A minibinder against valacyclovir hydrolase from Pelobates cultripes

The starting design was an 85-residue minibinder that lay against the hydrolase with its first strand paired to a target strand.

Target sequence: MLLMSALKFKRFSLLGWSDGGITALIAAARYPSLIHKLVVWGANAYVTEEDLQLYNAVKDVSNWSEAMRKPMEDLYGKEYFAKTFKAWVEAMSNITSKPDAGNICRHLLPFIECPTLIIHGEKDMMVPSFHPHFIHQQIKDSRLHLMPNGKHNLHLRYPDEFKNLVEDFLC

Starting binder: SLSEEERDKRLWIVVVPKSDDPARDLAYKRYLEGLFGEKFRVYLVAPLTEEEVRRVVSEGVYEVIKFMEARGTRVYLLVKKPSSN

The predicted pose of the binder on its target:
């Protein structure tokens, strides 16, 4: 695979959701000269035992309400979503048994220098609100926006609010 | 409207969890493009297979600027080529 530099672009903005949000946090910390602004939602930088209790409680997606399940099933497919989410919960359990006590990327957060918007749903069943508060505490130039009725898929449930927040920040 | 230089500074790269179904990945890309539309240059960057990168580059519309490694995965940054002279 050939990597090429384009002379026309010096910087770009990253937008990351959930597992993609974790990837965006890591990328912004490792490539600060490339990142103009960062938006993340539904992301966590580490996993606690309290998180595992929540994950296990919602591990079987067949028990979710249709309103919660259907947007994810439409996006990922019913069988793949159920299988992958269960496997993700199991992987998170393995992370917490490691010597680094469930760390994903919290040690990288202080290296993020770009302006950062953190959007989070206060009703997110997968990522408790202490995670976005922690990320906000660690990233010097960051803003936290909590959506009182938002869940993990807030951009699908509240597209107009999500769009306005992102455009206001990035423009 | 914004100058071309100012629009280039607003290049947006969206990183999302990848599905195992290319049709669903495409539908999600179109959803995000529908949200942000013509105001910005939006490029969906998901973990791409080697074949997908080869196809995109062979079409002559995009070039690979850079890749980033995160969590053992390469995420490719693509930019639309300028119009051919």
């Amino acid at each position: 695979m050939l990597l090429m530099s384009a002379l026309k672009f010096k910087r770009f903005s990253l937008l990351g959701w959930s597992d993609g949000g974790i990837t965006a946090l890591i990328a912004a910390a490792r490539y600060p000269s490339l990142i103009h602004k960062l938006v993340v939602w539904g992301a966590n930088a580490y996993v606690t035992e309290e998180d595992l209790q929540l994950y296990n409680a919602v591990k079987d997606v067949s028990n979710w309400s249709e309103a919660m399940r259907k947007p994810m099933e439409d996006l990922y497919g019913k069988e793949y979503f159920a299988k992958t989410f269960k496997a993700w919960v199991e992987a998170m359990s393995n992370i917490t048994s490691k010597p680094d006590a469930g760390n994903i990327c919290r040690h990288l957060l202080p290296f993020i220098e770009c302006p950062t918007l953190i959007i989070h749903g206060e009703k997110d069943m997968m990522v408790p609100s202490f995670h976005p508060h922690f990320i906000h505490q660690q990233i010097k130039d960051s803003r936290l926006h909590l959506m009182p009725n938002g869940k993990h898929n807030l951009h699908l449930r509240y597209p107009d609010e999500f769009k306005n927040l992102v455009e206001d920040f990035l423009c | 409207s914004l100058s071309e230089e100012e629009r280039d500074k607003r290049l947006w790269i969206v990183v999302v969890p990848k599905s195992d179904d290319p049709a669903r990945d495409l539908a999600y890309k179109r959803y995000l493009e529908g949200l942000f539309g013509e105001k910005f240059r939006v490029y969906l960057v998901a973990p791409l297979t080697e074949e997908e990168v080869r196809r995109v580059v062979s079409e002559g519309v995009y070039e690979v600027i850079k890749f980033m490694e995160a969590r053992g995965t390469r995420v490719y940054l693509l930019v639309k080529k300028p119009s051919s002279n």

All structures were computer models, and the effects on binding were predicted by scoring their interfaces, with nothing measured.

Binder Leu11, Ile13 and Val15 made backbone hydrogen bonds along target Ser13, Leu15 and Trp17. The binder's second helix ran from target Leu75 and Tyr76, past His155, to Phe162 and Val166. Its third strand covered target Ile26, Ala27 and Tyr31, and just beyond it binder Arg71 formed a salt bridge with target Asp19. Each candidate was made from, and compared with, the best design so far, called the baseline.

1. Here R24Y raised predicted binding. On the second helix, arginine had rested against target Leu75 and Tyr76, whereas tyrosine met Tyr76 and Tyr80. Reaching both aromatic rings, or shedding the positive charge, may explain the gain. This candidate became the baseline.

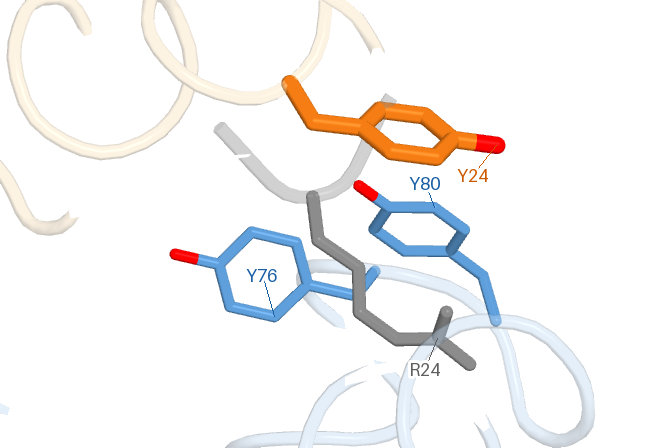
R24Y beside target Tyr76 and Tyr80, with the old binder laid onto the new pose, the old side chain gray, the new one orange and target residues blue. These views use one predicted model apiece and draw its polar contacts as dashes; some don't hold up in repeat predictions, and the text doesn't count them.

2. For the L35Y/R71F candidate, predicted binding deteriorated sharply. Binder Leu35, on the second helix, had contacted target Pro159 and Phe162, while Arg71 had made polar bonds to target Asp19 and Thr23 and leaned on Ile22 and Ile26. The candidate could not be placed reliably, so crowding by either new ring is only a guess.

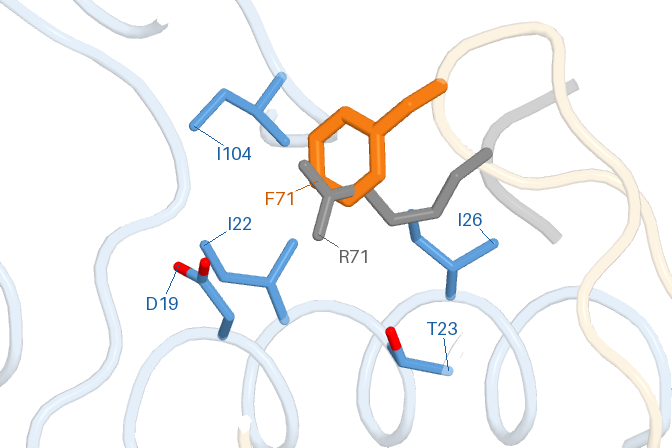
R71F among target Asp19, Ile22, Thr23, Ile26 and Ile104.

3. Were the binder to take on K18R, the expected result would be essentially no change in binding. In the loop after the first strand, lysine had only grazed target Asp19, and arginine formed a salt bridge with it. The new ion pair brought no evident benefit, perhaps because water competes well for such charges, and the baseline stood.

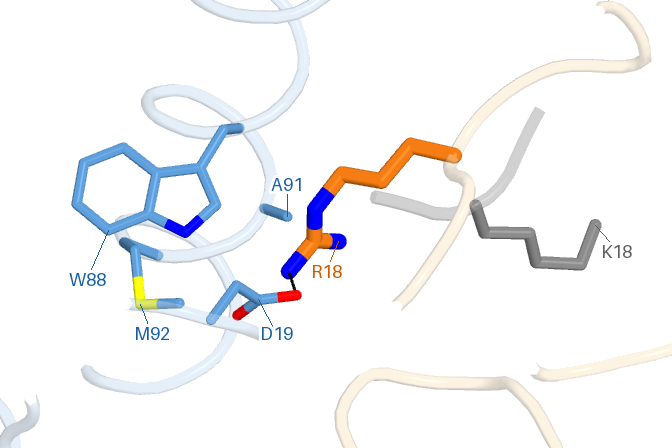
K18R with target Asp19, Trp88, Ala91 and Met92, the old binder laid onto the new pose.

4. D20S/M68S, when placed in the baseline, shifted predicted binding unfavorably. Binder Asp20, in a loop, had bonded to target Tyr80 and Lys83, and Met68, on the third strand, had covered target Ala27 and Tyr31. Neither serine held a contact, probably for lack of reach. The binder also moved, and its Arg71 let go of target Asp19.

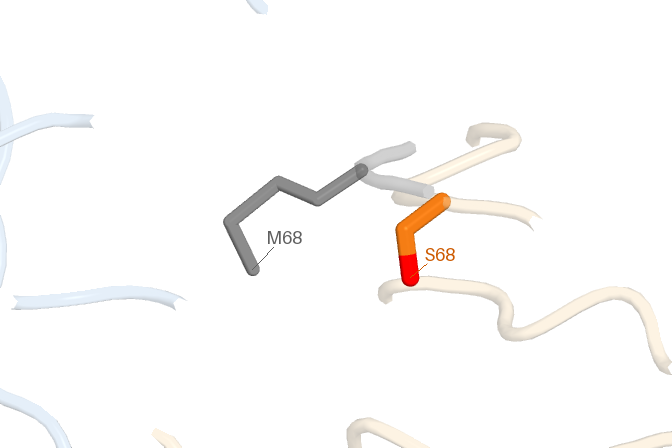
M68S with the old binder laid onto the new pose and no target residue near enough to draw.

5. Here V15E/A27S/L35D greatly lowered predicted binding. Binder Val15 had nestled among target Leu14, Gly20, Thr23 and Ala24, while binder Ala27 and Leu35 had met target Leu75 and Phe162, respectively. No dependable pose emerged. Burying carboxylates in largely nonpolar sites was a plausible cost, though no substitution was isolated.

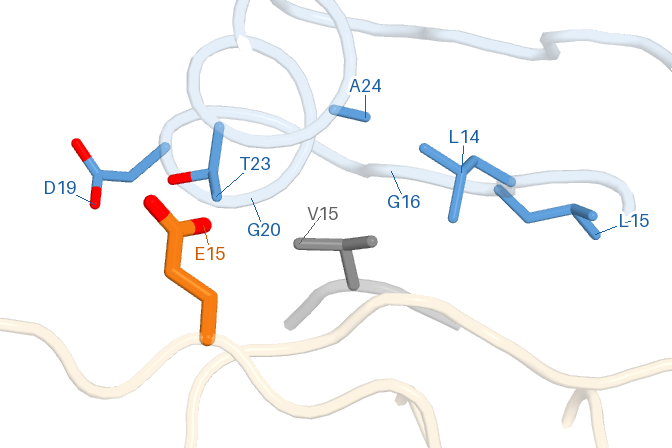
V15E laid onto the earlier pose, near target Leu14, Leu15, Gly20, Thr23 and Ala24.

6. For A27V/R71W, modelled binding deteriorated. Valine added a branch where binder Ala27 had touched target Leu75, and tryptophan removed the charge that had paired with target Asp19. Either might have been too bulky, but the binder's placement was too uncertain to tell.

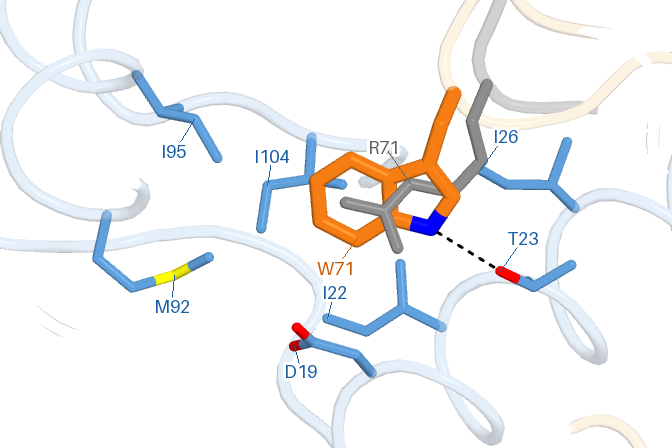
R71W among target Asp19, Ile22, Thr23, Ile26 and neighboring residues.

7. Were the binder to take on Y24R/L35E, the predicted result would be weaker binding. The first substitution undid the earlier gain beside target Tyr76 and Tyr80, and the second put a charge where leucine had met target Pro159 and Phe162. Both may have contributed, although the model gave no trustworthy arrangement to inspect.

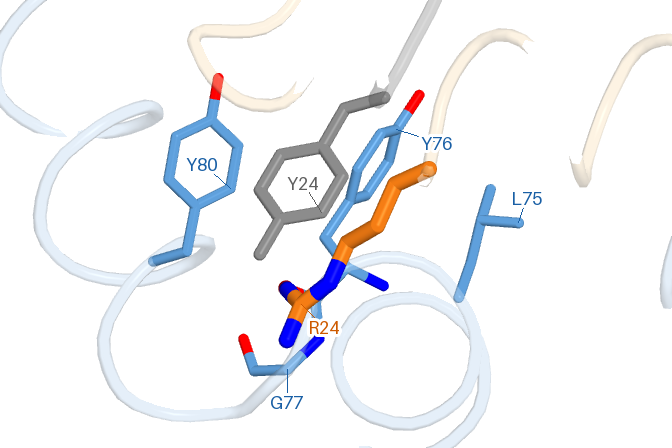
Y24R near target Leu75, Tyr76, Gly77 and Tyr80.

8. S19A/I65D/R71L, introduced into the baseline, left computed binding about where it was. The pose moved, binder position 19 lost its faint contact with target Tyr80, and position 65, on the third strand, left target Leu7 and Phe9. Binder Leu71 retained only target Ile26. Binder Phe40 gained target Leu170 and Cys171, which may have compensated, but the salt bridge from position 71 appeared dispensable here. The baseline was kept.

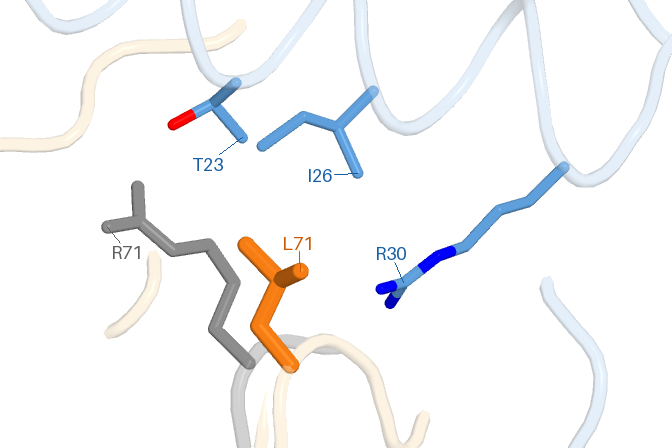
R71L with target Thr23, Ile26 and Arg30, the old binder laid onto the new pose.

9. Here Y24E/K39Q/V64T raised predicted binding. Binder Glu24 still lay against target Tyr76 and Tyr80, so that contact did not require a ring. In the loop after the second helix, Gln39 hydrogen-bonded to target Glu167, which lysine had simply rested against. Binder Thr64 lost valine's marginal contact with target Met4, while binder Phe67 gained target Phe12 and Ala27. The new bond or the added packing could have helped, and all three substitutions were carried forward.

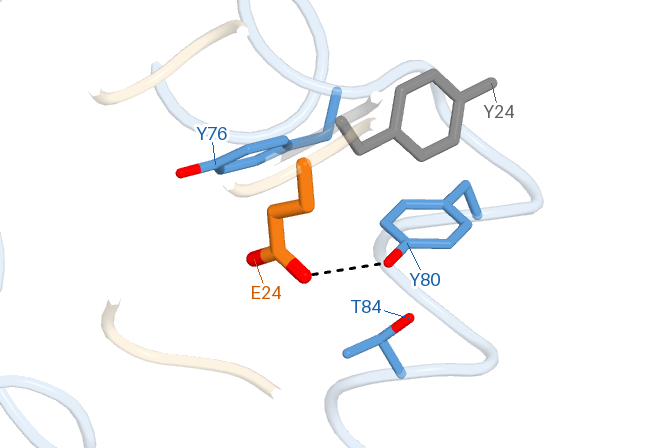
Y24E beside target Tyr76, Tyr80 and Thr84.

10. For the L11K/F40Y candidate, predicted binding weakened. Both positions lay in binder loops. Lys11 lost leucine's light touch on target Ser13, and Tyr40 kept target Leu170 but not Cys171. The binder shifted, drawing its Arg71 off target Ile22 and Ile26. Added polarity at either site may have unsettled the fit.

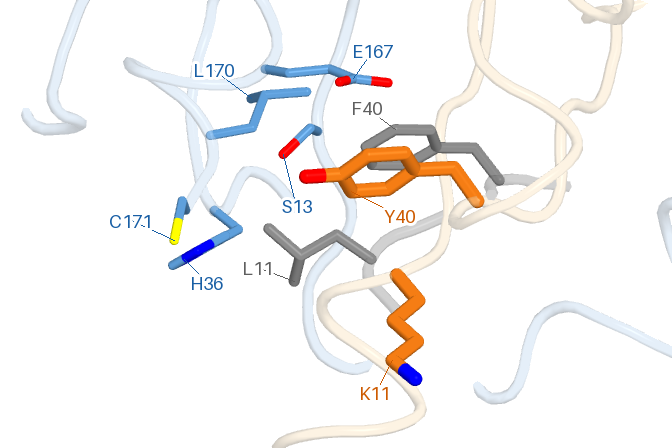
F40Y and L11K with target Ser13, His36, Glu167, Leu170 and Cys171.

11. Were the binder to take on Y43M/K66F, the expected result would be a large loss of binding. On the second strand, Met43 gave up tyrosine's glancing contact with target Phe9. On the third, Phe66 reached target Tyr31, where lysine had had no stable partner. However, binder Phe67 lost target Phe12 and Ala27, and binder Met68 lost target Ile26, suggesting that the new contact came at the expense of more useful packing.

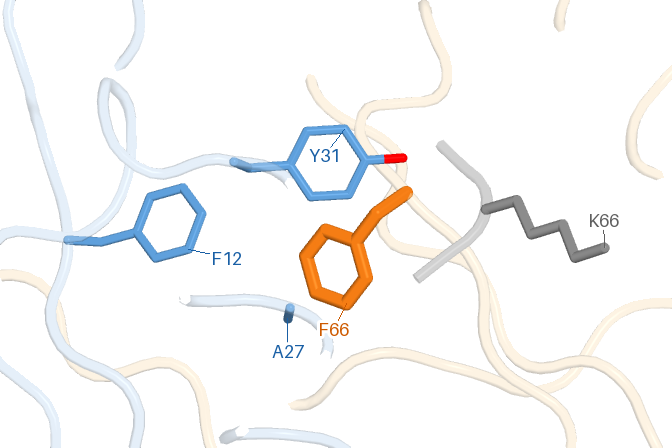
K66F with target Phe12, Ala27 and Tyr31, the old binder laid onto the new pose.

12. W12L/K18D, when placed in the baseline, shifted predicted binding favorably. On the first strand, Trp12 had by then only brushed target Ser13, whereas leucine settled against Ser13, Leu15 and Leu170. Binder Asp18 sat close to target Asp19, normally a repulsive pairing. The smaller hydrophobe's better fit therefore seemed the likelier source of the gain, though neither substitution was tested alone. Both entered the baseline.

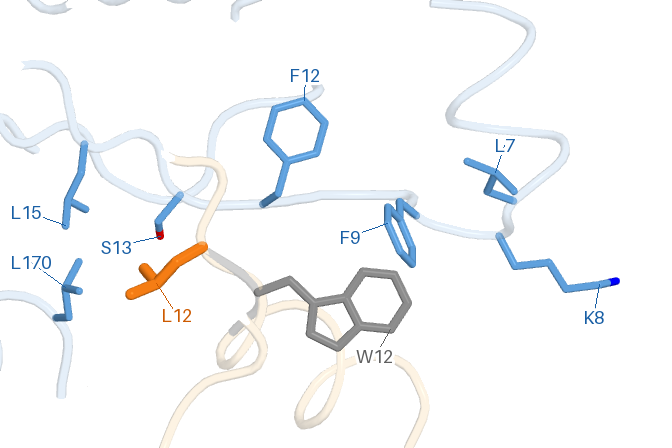
W12L among target Phe9, Phe12, Ser13, Leu15, Leu170 and neighboring residues.

13. Here P17S/E24Y raised computed binding. In the loop after the first strand, proline had lain against target Trp17, while serine only skimmed Gly20. Binder Tyr24 engaged target Tyr76 and Tyr80, where glutamate had retained only Tyr80. Binder Leu12 also gained contact with target Phe12 and a backbone hydrogen bond to Ser13. Broader aromatic contact may have helped, as may a looser loop that let the strand settle. Both substitutions were kept.

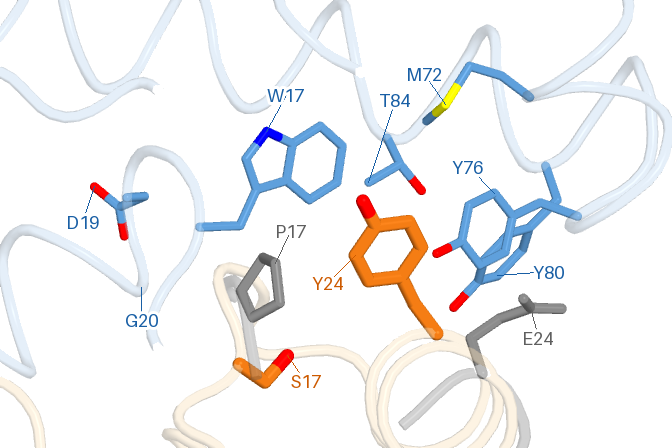
E24Y and P17S near target Trp17, Asp19, Gly20, Tyr76 and Tyr80.

14. For F40Y/K80E, predicted binding deteriorated. Binder Phe40 had contacted target Glu167, Leu170 and Cys171, and tyrosine held only Leu170. Binder position 80, on the fourth strand, had no lasting target contact before or after. Together with candidate 10, this suggested that a hydroxyl suited position 40 poorly, although an effect of the charge reversal could not be excluded.

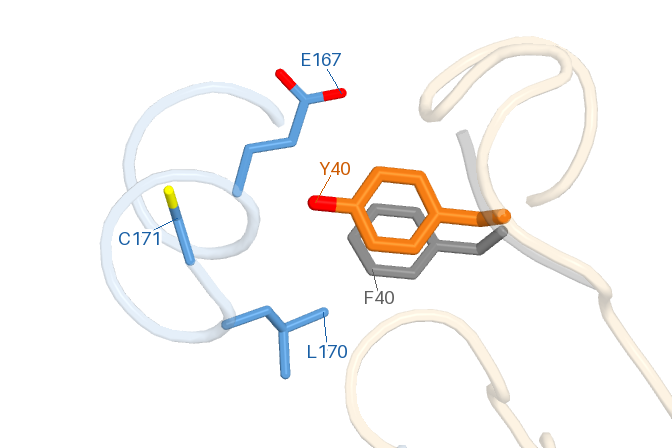
F40Y beside target Glu167, Leu170 and Cys171.

15. Were the binder to take on I13V/A70I, the predicted result would be much weaker binding. Binder Ile13 had contacted target Leu15 and Leu170, whereas valine faced Phe12 and Leu14 and made backbone bonds to Ser13 and Leu15, suggesting that the first strand had slipped. On the third strand, Ile70 added target Ala27 to alanine's contact with Ile26, while binder Met68 lost target Thr23. These rearrangements did not readily explain so large a drop.

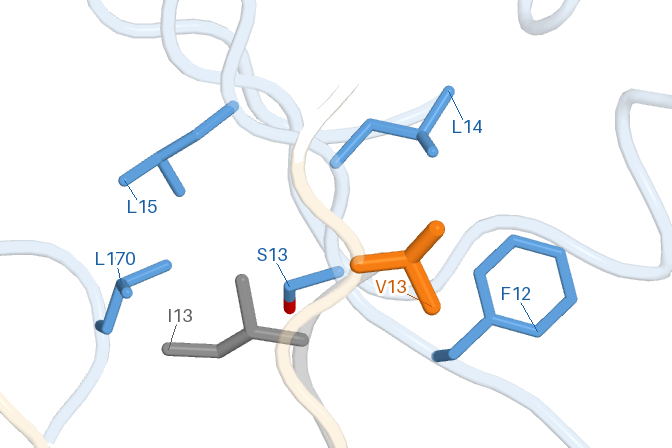
I13V with target Phe12, Ser13, Leu14, Leu15 and Leu170.

The best design was candidate 13, carrying W12L/P17S/K18D/R24Y/K39Q/V64T relative to the start. It was predicted to bind far better than the starting design, and its interface was modelled with confidence.

Final binder: SLSEEERDKRLLIVVVSDSDDPAYDLAYKRYLEGLFGEQFRVYLVAPLTEEEVRRVVSEGVYETIKFMEARGTRVYLLVKKPSSN

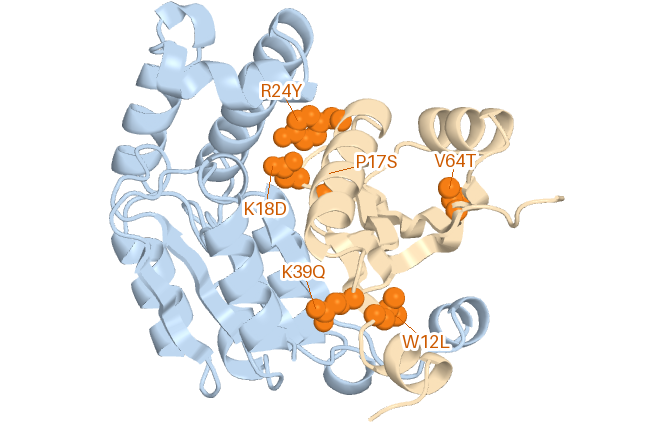
The final complex, with the target pale blue, the binder pale orange and side chains that differ from the start as orange spheres.

The predictions favored a binder strand paired with target Ser13 and Leu15 and lined with aliphatic side chains. In the final model, binder Leu12, Val14 and Val16 made the backbone bonds, a register one residue along from the start, while Ile13 faced target Leu15 and Leu170. On one flank, the favored arrangement had binder Tyr24 against target Tyr76 and Tyr80, binder Tyr31 at target His155, and nonpolar binder Leu35, Phe36 and Phe40 covering the target from Phe162 to Cys171. On the other, hydrophobic binder Phe67, Met68 and a small Ala70 covered target Phe12, Ile26 and Ala27, with arginine, or possibly leucine, at position 71.

The predictions went against candidates with acidic residues at binder positions 15 or 35, tyrosine at 35 or 40, aromatic rings at 66 or 71, serine at 20 and 68, or I13V/A70I, though each of these changes was tested only alongside others. Salt bridges to target Asp19 seemed to count for little, and the models appeared to favor preserving the strand pairing and the hydrophobic packing on both sides of it.